A nanobody against a bacterial YcfA-like protein

A loop threonine, just ahead of a strand bearing an arginine and a histidine, marked the site on this bacterial YcfA-like protein. The structures and binding effects described here were all estimates from a predictive model, and none was measured.

Target sequence: MHRLNKIQKILKTYKLQVVNTKKGKHPFKVKGIILGTTRHHTYPLKVHGKNPEISKSYLNGIIEEFNLPGNAFTT

Starting nanobody: QVQLQESGGGLVQAGGSLRLSCAASGNTSSIKVMGWYRQAPGKEREFVAAIDSDLIAVYADSVKGRFTISRDNAKNTVYLQMNSLKPEDTAVYYCASLNEKYWGQGTQVTVSS

The two are predicted to dock like this:
Amino acid sequence: MHRLNKIQKILKTYKLQVVNTKKGKHPFKVKGIILGTTRHHTYPLKVHGKNPEISKSYLNGIIEEFNLPGNAFTT
Amino acid sequence: QVQLQESGGGLVQAGGSLRLSCAASGNTSSIKVMGWYRQAPGKEREFVAAIDSDLIAVYADSVKGRFTISRDNAKNTVYLQMNSLKPEDTAVYYCASLNEKYWGQGTQVTVSS
Repeated sequence: MHRLNKIQKILKTYKLQVVNTKKGKHPFKVKGIILGTTRHHTYPLKVHGKNPEISKSYLNGIIEEFNLPGNAFTT
Repeated sequence: QVQLQESGGGLVQAGGSLRLSCAASGNTSSIKVMGWYRQAPGKEREFVAAIDSDLIAVYADSVKGRFTISRDNAKNTVYLQMNSLKPEDTAVYYCASLNEKYWGQGTQVTVSS
């Protein structure tokens, strides 16, 4: 089980930022350079609350969208 | 349209240092991310490092701790400081813009043992 604060610490090690827009249905976004490229991406997290629980499907989406190792959130 | 011009390559002995520069001109939206790739003879081109306009940098594992990418946003120029060079760093180094859309012509780095 992973809450936003924990995954934010992990994302920082991959130089990815969690940005809080404080608007709409998707107040959080993950943004940064896609690992191994010169591509830049923004991935919305459709979650609510100050420190929401982040589903496995969202964690897998982050891994795919930013080319992270498959074990990024388990180690 | 963006033009990228690399400089700073050359011949250096193992353990030595070089600094590469890449100056960008033209459409500033294509330089929000700039980075370096390299290609050794007989090998596929590989990612080295990239930096965004907020100065956040990422590196290939093979160069972490030895190479530093930096950026002067006022000059639209990125730099690659290469320290503790090894013969396996020998390659043509290419500067690339956002989404790998524009490329420089490359600068040769040769590290002799």

Numbering ran sequentially along each chain, not by an antibody scheme. At the start, that threonine, Thr38, met the binder's CDR1, CDR3 and framework, while CDR2 lay against target Lys15, Gln17 and Ile33. Each variant was built on the best design so far, the reference, and compared with it. All mutations were in the binder.

1. The S30G, L98G variant showed improved predicted binding and became the reference. Binder position 30 in CDR1 had no persistent contact either way, and Leu98 in CDR3 had only grazed target Thr38 and His40. With the glycines in place, binder Ser97 and Asn99 lost their backbone hydrogen bonds to Thr38, but Tyr37 gained one to its backbone, and Phe47 and Ala50 packed against it. More flexible loops may have let the threonine settle against the framework, though neither mutation was tested alone.

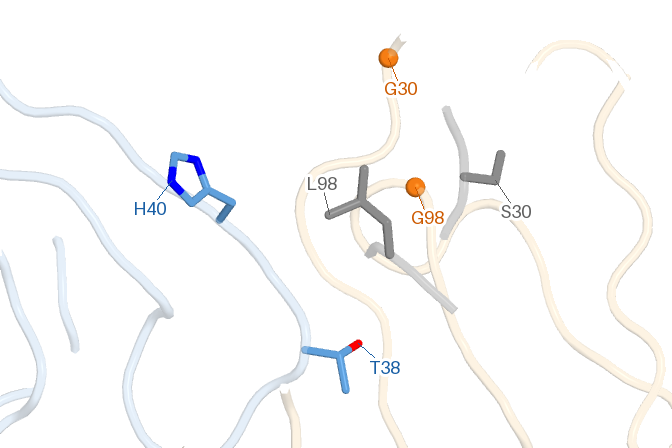
L98G and S30G near target Thr38 and His40, with old side chains in gray, new ones in orange and target residues in blue. Dashes in these pictures mark polar contacts in a single prediction; some don't hold up in repeat predictions, and the text doesn't count them.

2. V33P with D52R signalled a large loss of predicted affinity, and no reliable complex emerged. Binder Val33 in CDR1 had packed against target Ile33, Thr38 and His40, and Asp52 in CDR2 against Ile33. Proline could have distorted the backbone, or the long arginine could have crowded the interface.

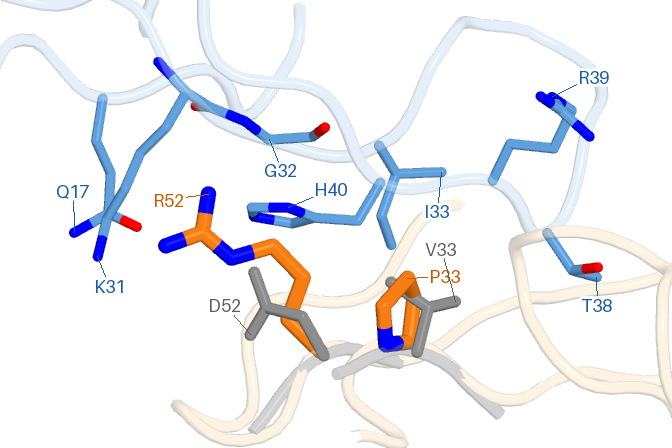
V33P and D52R laid onto the earlier pose, near target Lys31, Ile33, Thr38 and His40.

3. Relative to the reference, N99D raised predicted affinity and was carried forward. Like the asparagine, this CDR3 aspartate packed on target Arg39 and hydrogen-bonded to the His40 backbone, although a backbone hydrogen bond to Arg39 disappeared. A negative charge beside the arginine plausibly helped, but no salt bridge was seen.

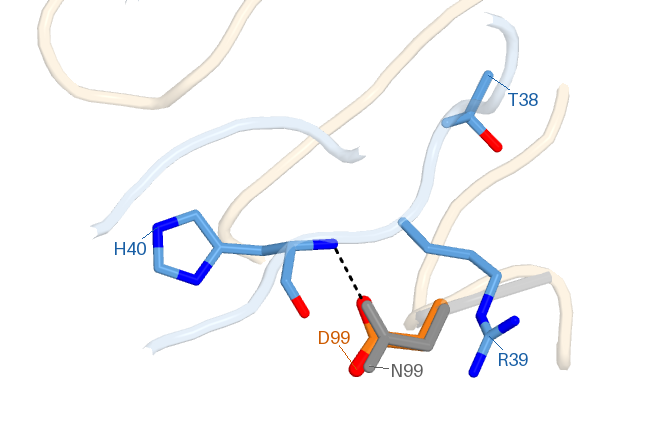
N99D beside target Thr38, Arg39 and His40.

4. D99V greatly weakened predicted binding. Valine still packed on target Arg39, but its hydrocarbon side chain could not hydrogen-bond to the His40 backbone. Binder Phe47 also lost its packing on Thr38, and Glu100 its packing on Arg39, suggesting that a polar residue here steadied the wider interface.

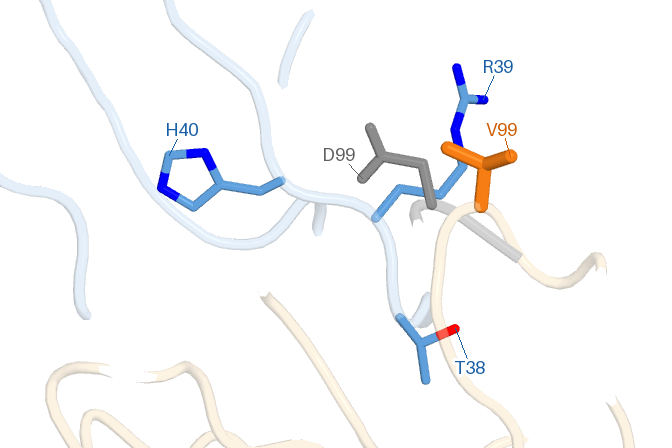
D99V beside target Thr38, Arg39 and His40.

5. The A57D variant showed essentially unchanged predicted binding and was not kept. Ala57 in CDR2 had only brushed target Lys15, whereas the aspartate formed a salt bridge and a backbone hydrogen bond with it. The cost of stripping water from the charges may have cancelled the gain.

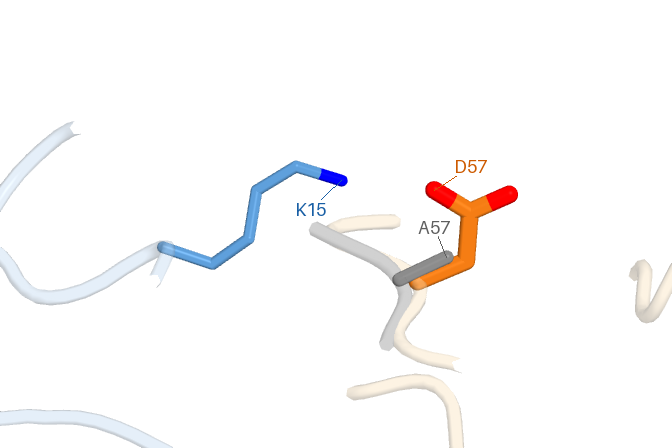
A57D next to target Lys15.

6. D54N with E100D pointed to a loss of predicted affinity. Neutralizing binder Asp54 in CDR2 removed its salt bridge to target Lys31. In CDR3, the shorter Asp100 still packed on Arg39 but hydrogen-bonded to Thr38 itself, where the glutamate had reached its backbone. Binder Asp52 also slipped off target Ile33. Either mutation could have been responsible.

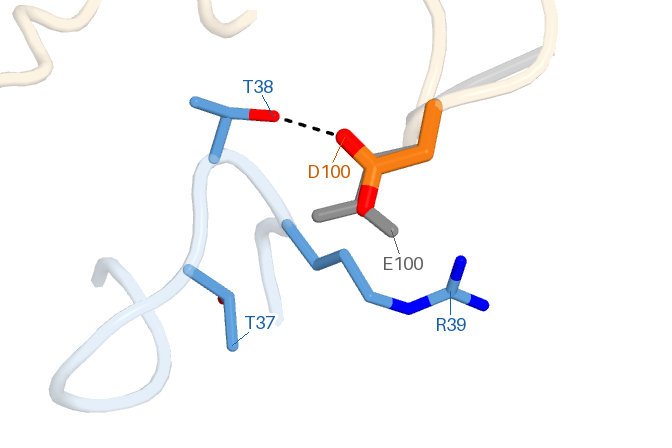
E100D near target Thr37, Thr38 and Arg39.

7. Against the reference, K32E with D99N kept predicted affinity near baseline, and neither was retained. Binder position 32 in CDR1 packed on target His40 with either charge, and Asn99 regained its backbone hydrogen bond to Arg39. Since aspartate had earlier outperformed asparagine, K32E may have offset the reversion, but the contacts did not show how.

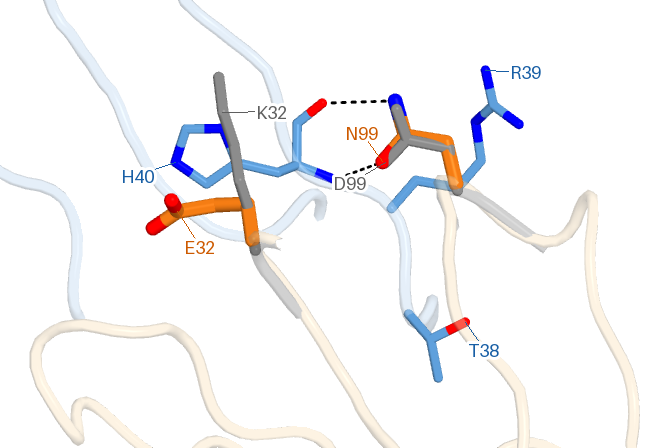
D99N and K32E around target Thr38, Arg39 and His40.

8. D52N with D54E sharply weakened predicted binding, leaving no dependable docking. Binder Asp52 had rested on target Ile33, and Asp54 had paired with Lys31. Because glutamate preserved the charge at 54, suspicion fell more on neutralizing 52, although the pair could not settle this.

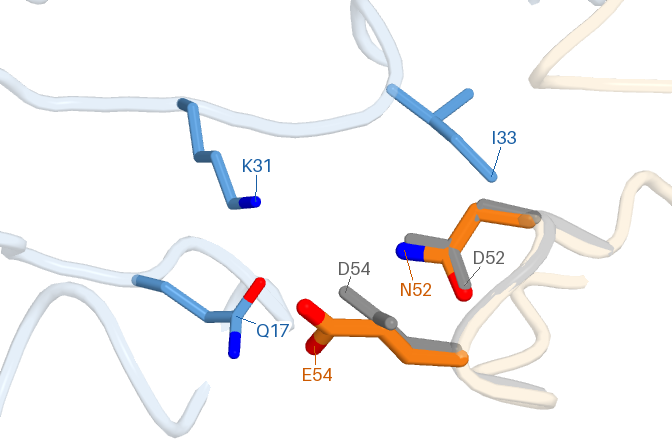
D52N and D54E superposed on the earlier pose, near target Gln17, Lys31 and Ile33.

9. The G35A variant showed much poorer predicted binding and could not be placed with confidence. Binder Gly35, at the end of CDR1, had made only glancing contact with target Thr38. Even a methyl group apparently intruded on the space the threonine needed.

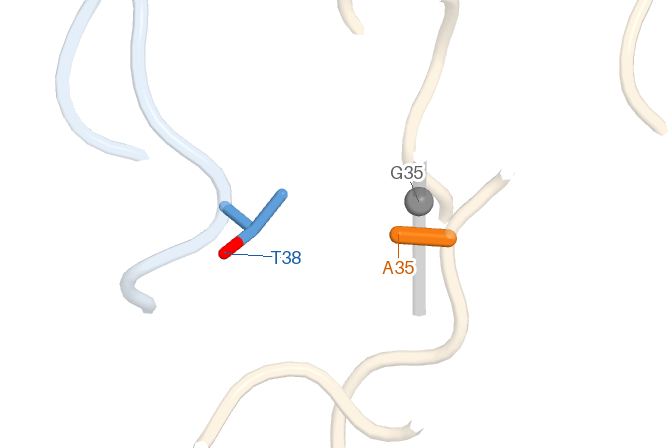
G35A beside target Thr38.

10. G35S signalled a steep fall in predicted affinity, again without a credible complex. Serine offered a hydroxyl that might have bonded to target Thr38, yet it fared as alanine had, suggesting that size mattered here more than polarity.

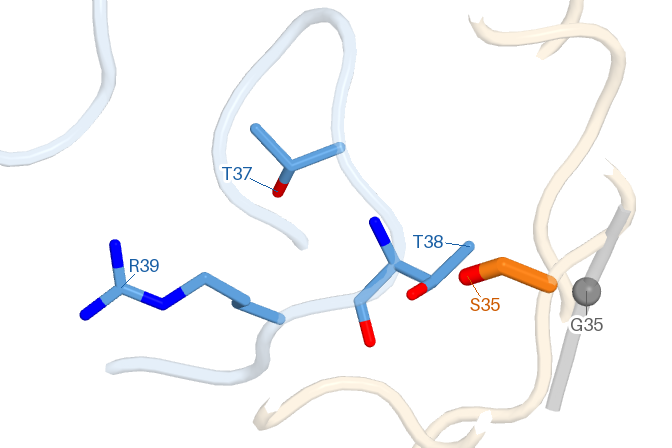
G35S laid onto the earlier pose, near target Thr37, Thr38 and Arg39.

11. Compared with the reference, E100Y lowered predicted affinity drastically, and the binding mode became uncertain. Binder Glu100 had hydrogen-bonded to the backbone of target Thr38 and packed on Arg39. Tyrosine removed the negative charge and added a rigid ring that probably fitted poorly there.

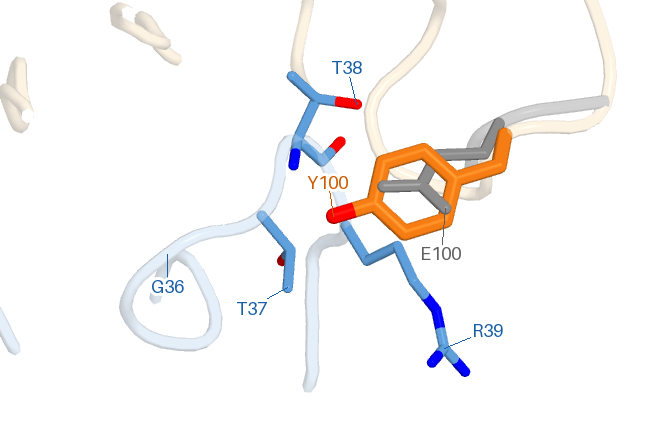
E100Y superposed on the earlier pose, near target Gly36, Thr37, Thr38 and Arg39.

12. I51L with D54N severely weakened predicted binding and gave no trustworthy arrangement. Binder Ile51 had scarcely reached target Ile33, so leucine may have acted through the shape of CDR2. D54N again removed the charge facing Lys31, and again was not isolated.

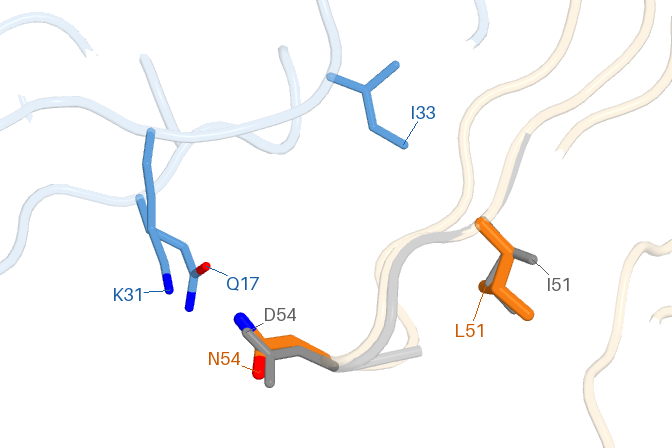
D54N and I51L laid onto the earlier pose, near target Gln17, Lys31 and Ile33.

13. The V33I variant showed greatly reduced predicted binding. The isoleucine touched the same target residues, Ile33, Thr38 and His40, but binder Asp52 lost its packing on target Ile33, Asp99 its packing on Arg39, and Glu100 its hydrogen bond to the Thr38 backbone. The extra carbon seemed to wedge the surfaces apart.

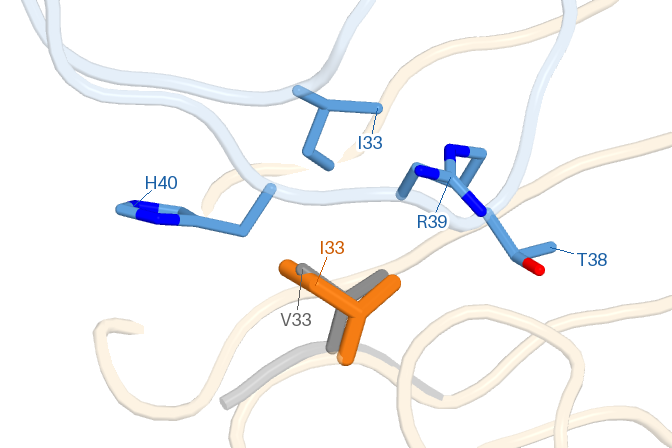
V33I among target Ile33, Thr38, Arg39 and His40.

14. S53L registered as about neutral for predicted affinity and was not adopted. Neither serine nor leucine at this CDR2 position made lasting contact with the target, so the added hydrophobic surface presumably had nothing to cover.

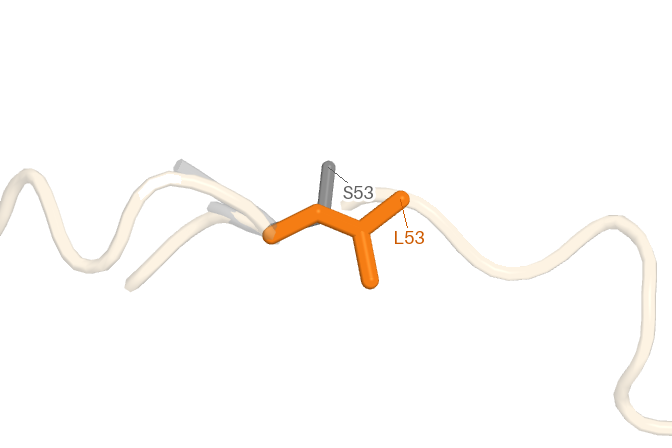
S53L, with no target residue close enough to draw.

15. With the reference as baseline, D54E with V58T raised predicted affinity, and both were carried forward. The longer binder Glu54 kept the salt bridge to target Lys31 and added a hydrogen bond to Gln17. Thr58, also in CDR2 and similar to valine in shape, still packed on target Lys15 and Ile33. The new bond was a plausible cause, but the two contributions were not separated.

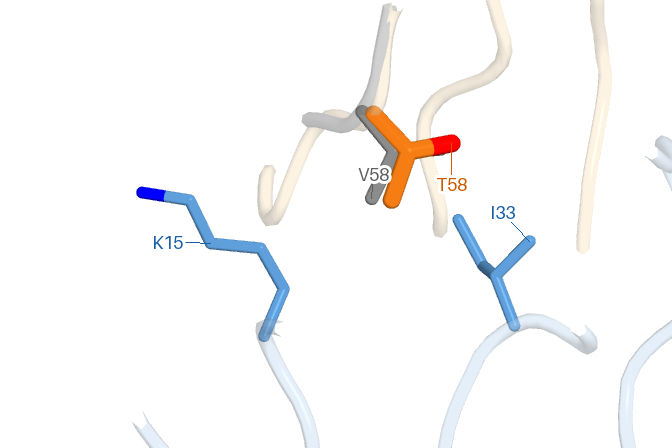
V58T against target Lys15 and Ile33.

16. G35S with E54F weakened predicted binding heavily, and no convincing complex formed. Phenylalanine could not reproduce the bonds from binder Glu54 to target Gln17 and Lys31. However, G35S beside Thr38 had already been as damaging alone, so little could be concluded about E54F.

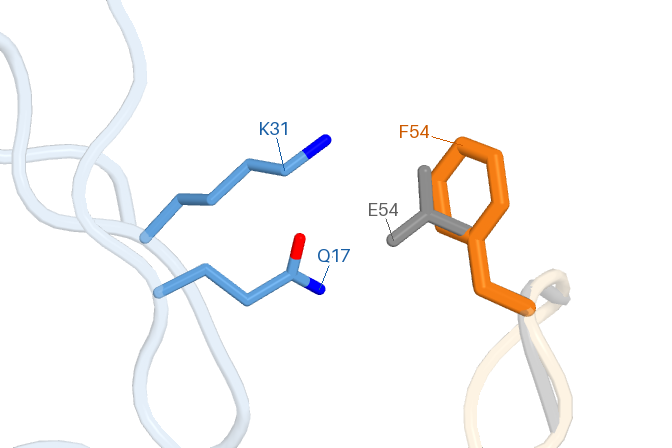
E54F superposed on the earlier pose, near target Gln17 and Lys31.

The best design was variant 15, carrying S30G, D54E, V58T, L98G and N99D. Its predicted binding was far better than that of the starting nanobody, and its interface was modelled with moderate confidence.

Final sequence: QVQLQESGGGLVQAGGSLRLSCAASGNTSGIKVMGWYRQAPGKEREFVAAIDSELIATYADSVKGRFTISRDNAKNTVYLQMNSLKPEDTAVYYCASGDEKYWGQGTQVTVSS

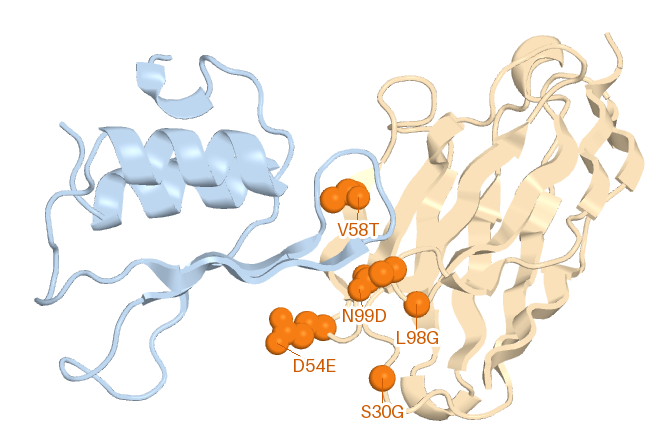
The whole final complex, with the target pale blue, the binder pale orange and side chains that differ from the start as orange spheres.

Overall, the predictions favored a close fit around target Thr38 and Ile33, flanked by acidic side chains. That fit came from binder Val33, Tyr37, Phe47 and Ala50, with glycine at 35 leaving room. Toward target Arg39 and His40, they preferred aspartate at binder 99 and glutamate at 100. In CDR2, they favored an acid at 54 facing target Lys31, with glutamate also reaching Gln17, and packing from Asp52, Ile56 and valine or threonine at 58. The glycines at 30 and 98 were supported only as a pair. The changes to avoid were a side chain at 35, extra bulk at 33, valine at 99, tyrosine at 100 and, less certainly, loss of the acids at 52 and 54. A salt bridge from 57 or a leucine at 53 offered no predicted benefit.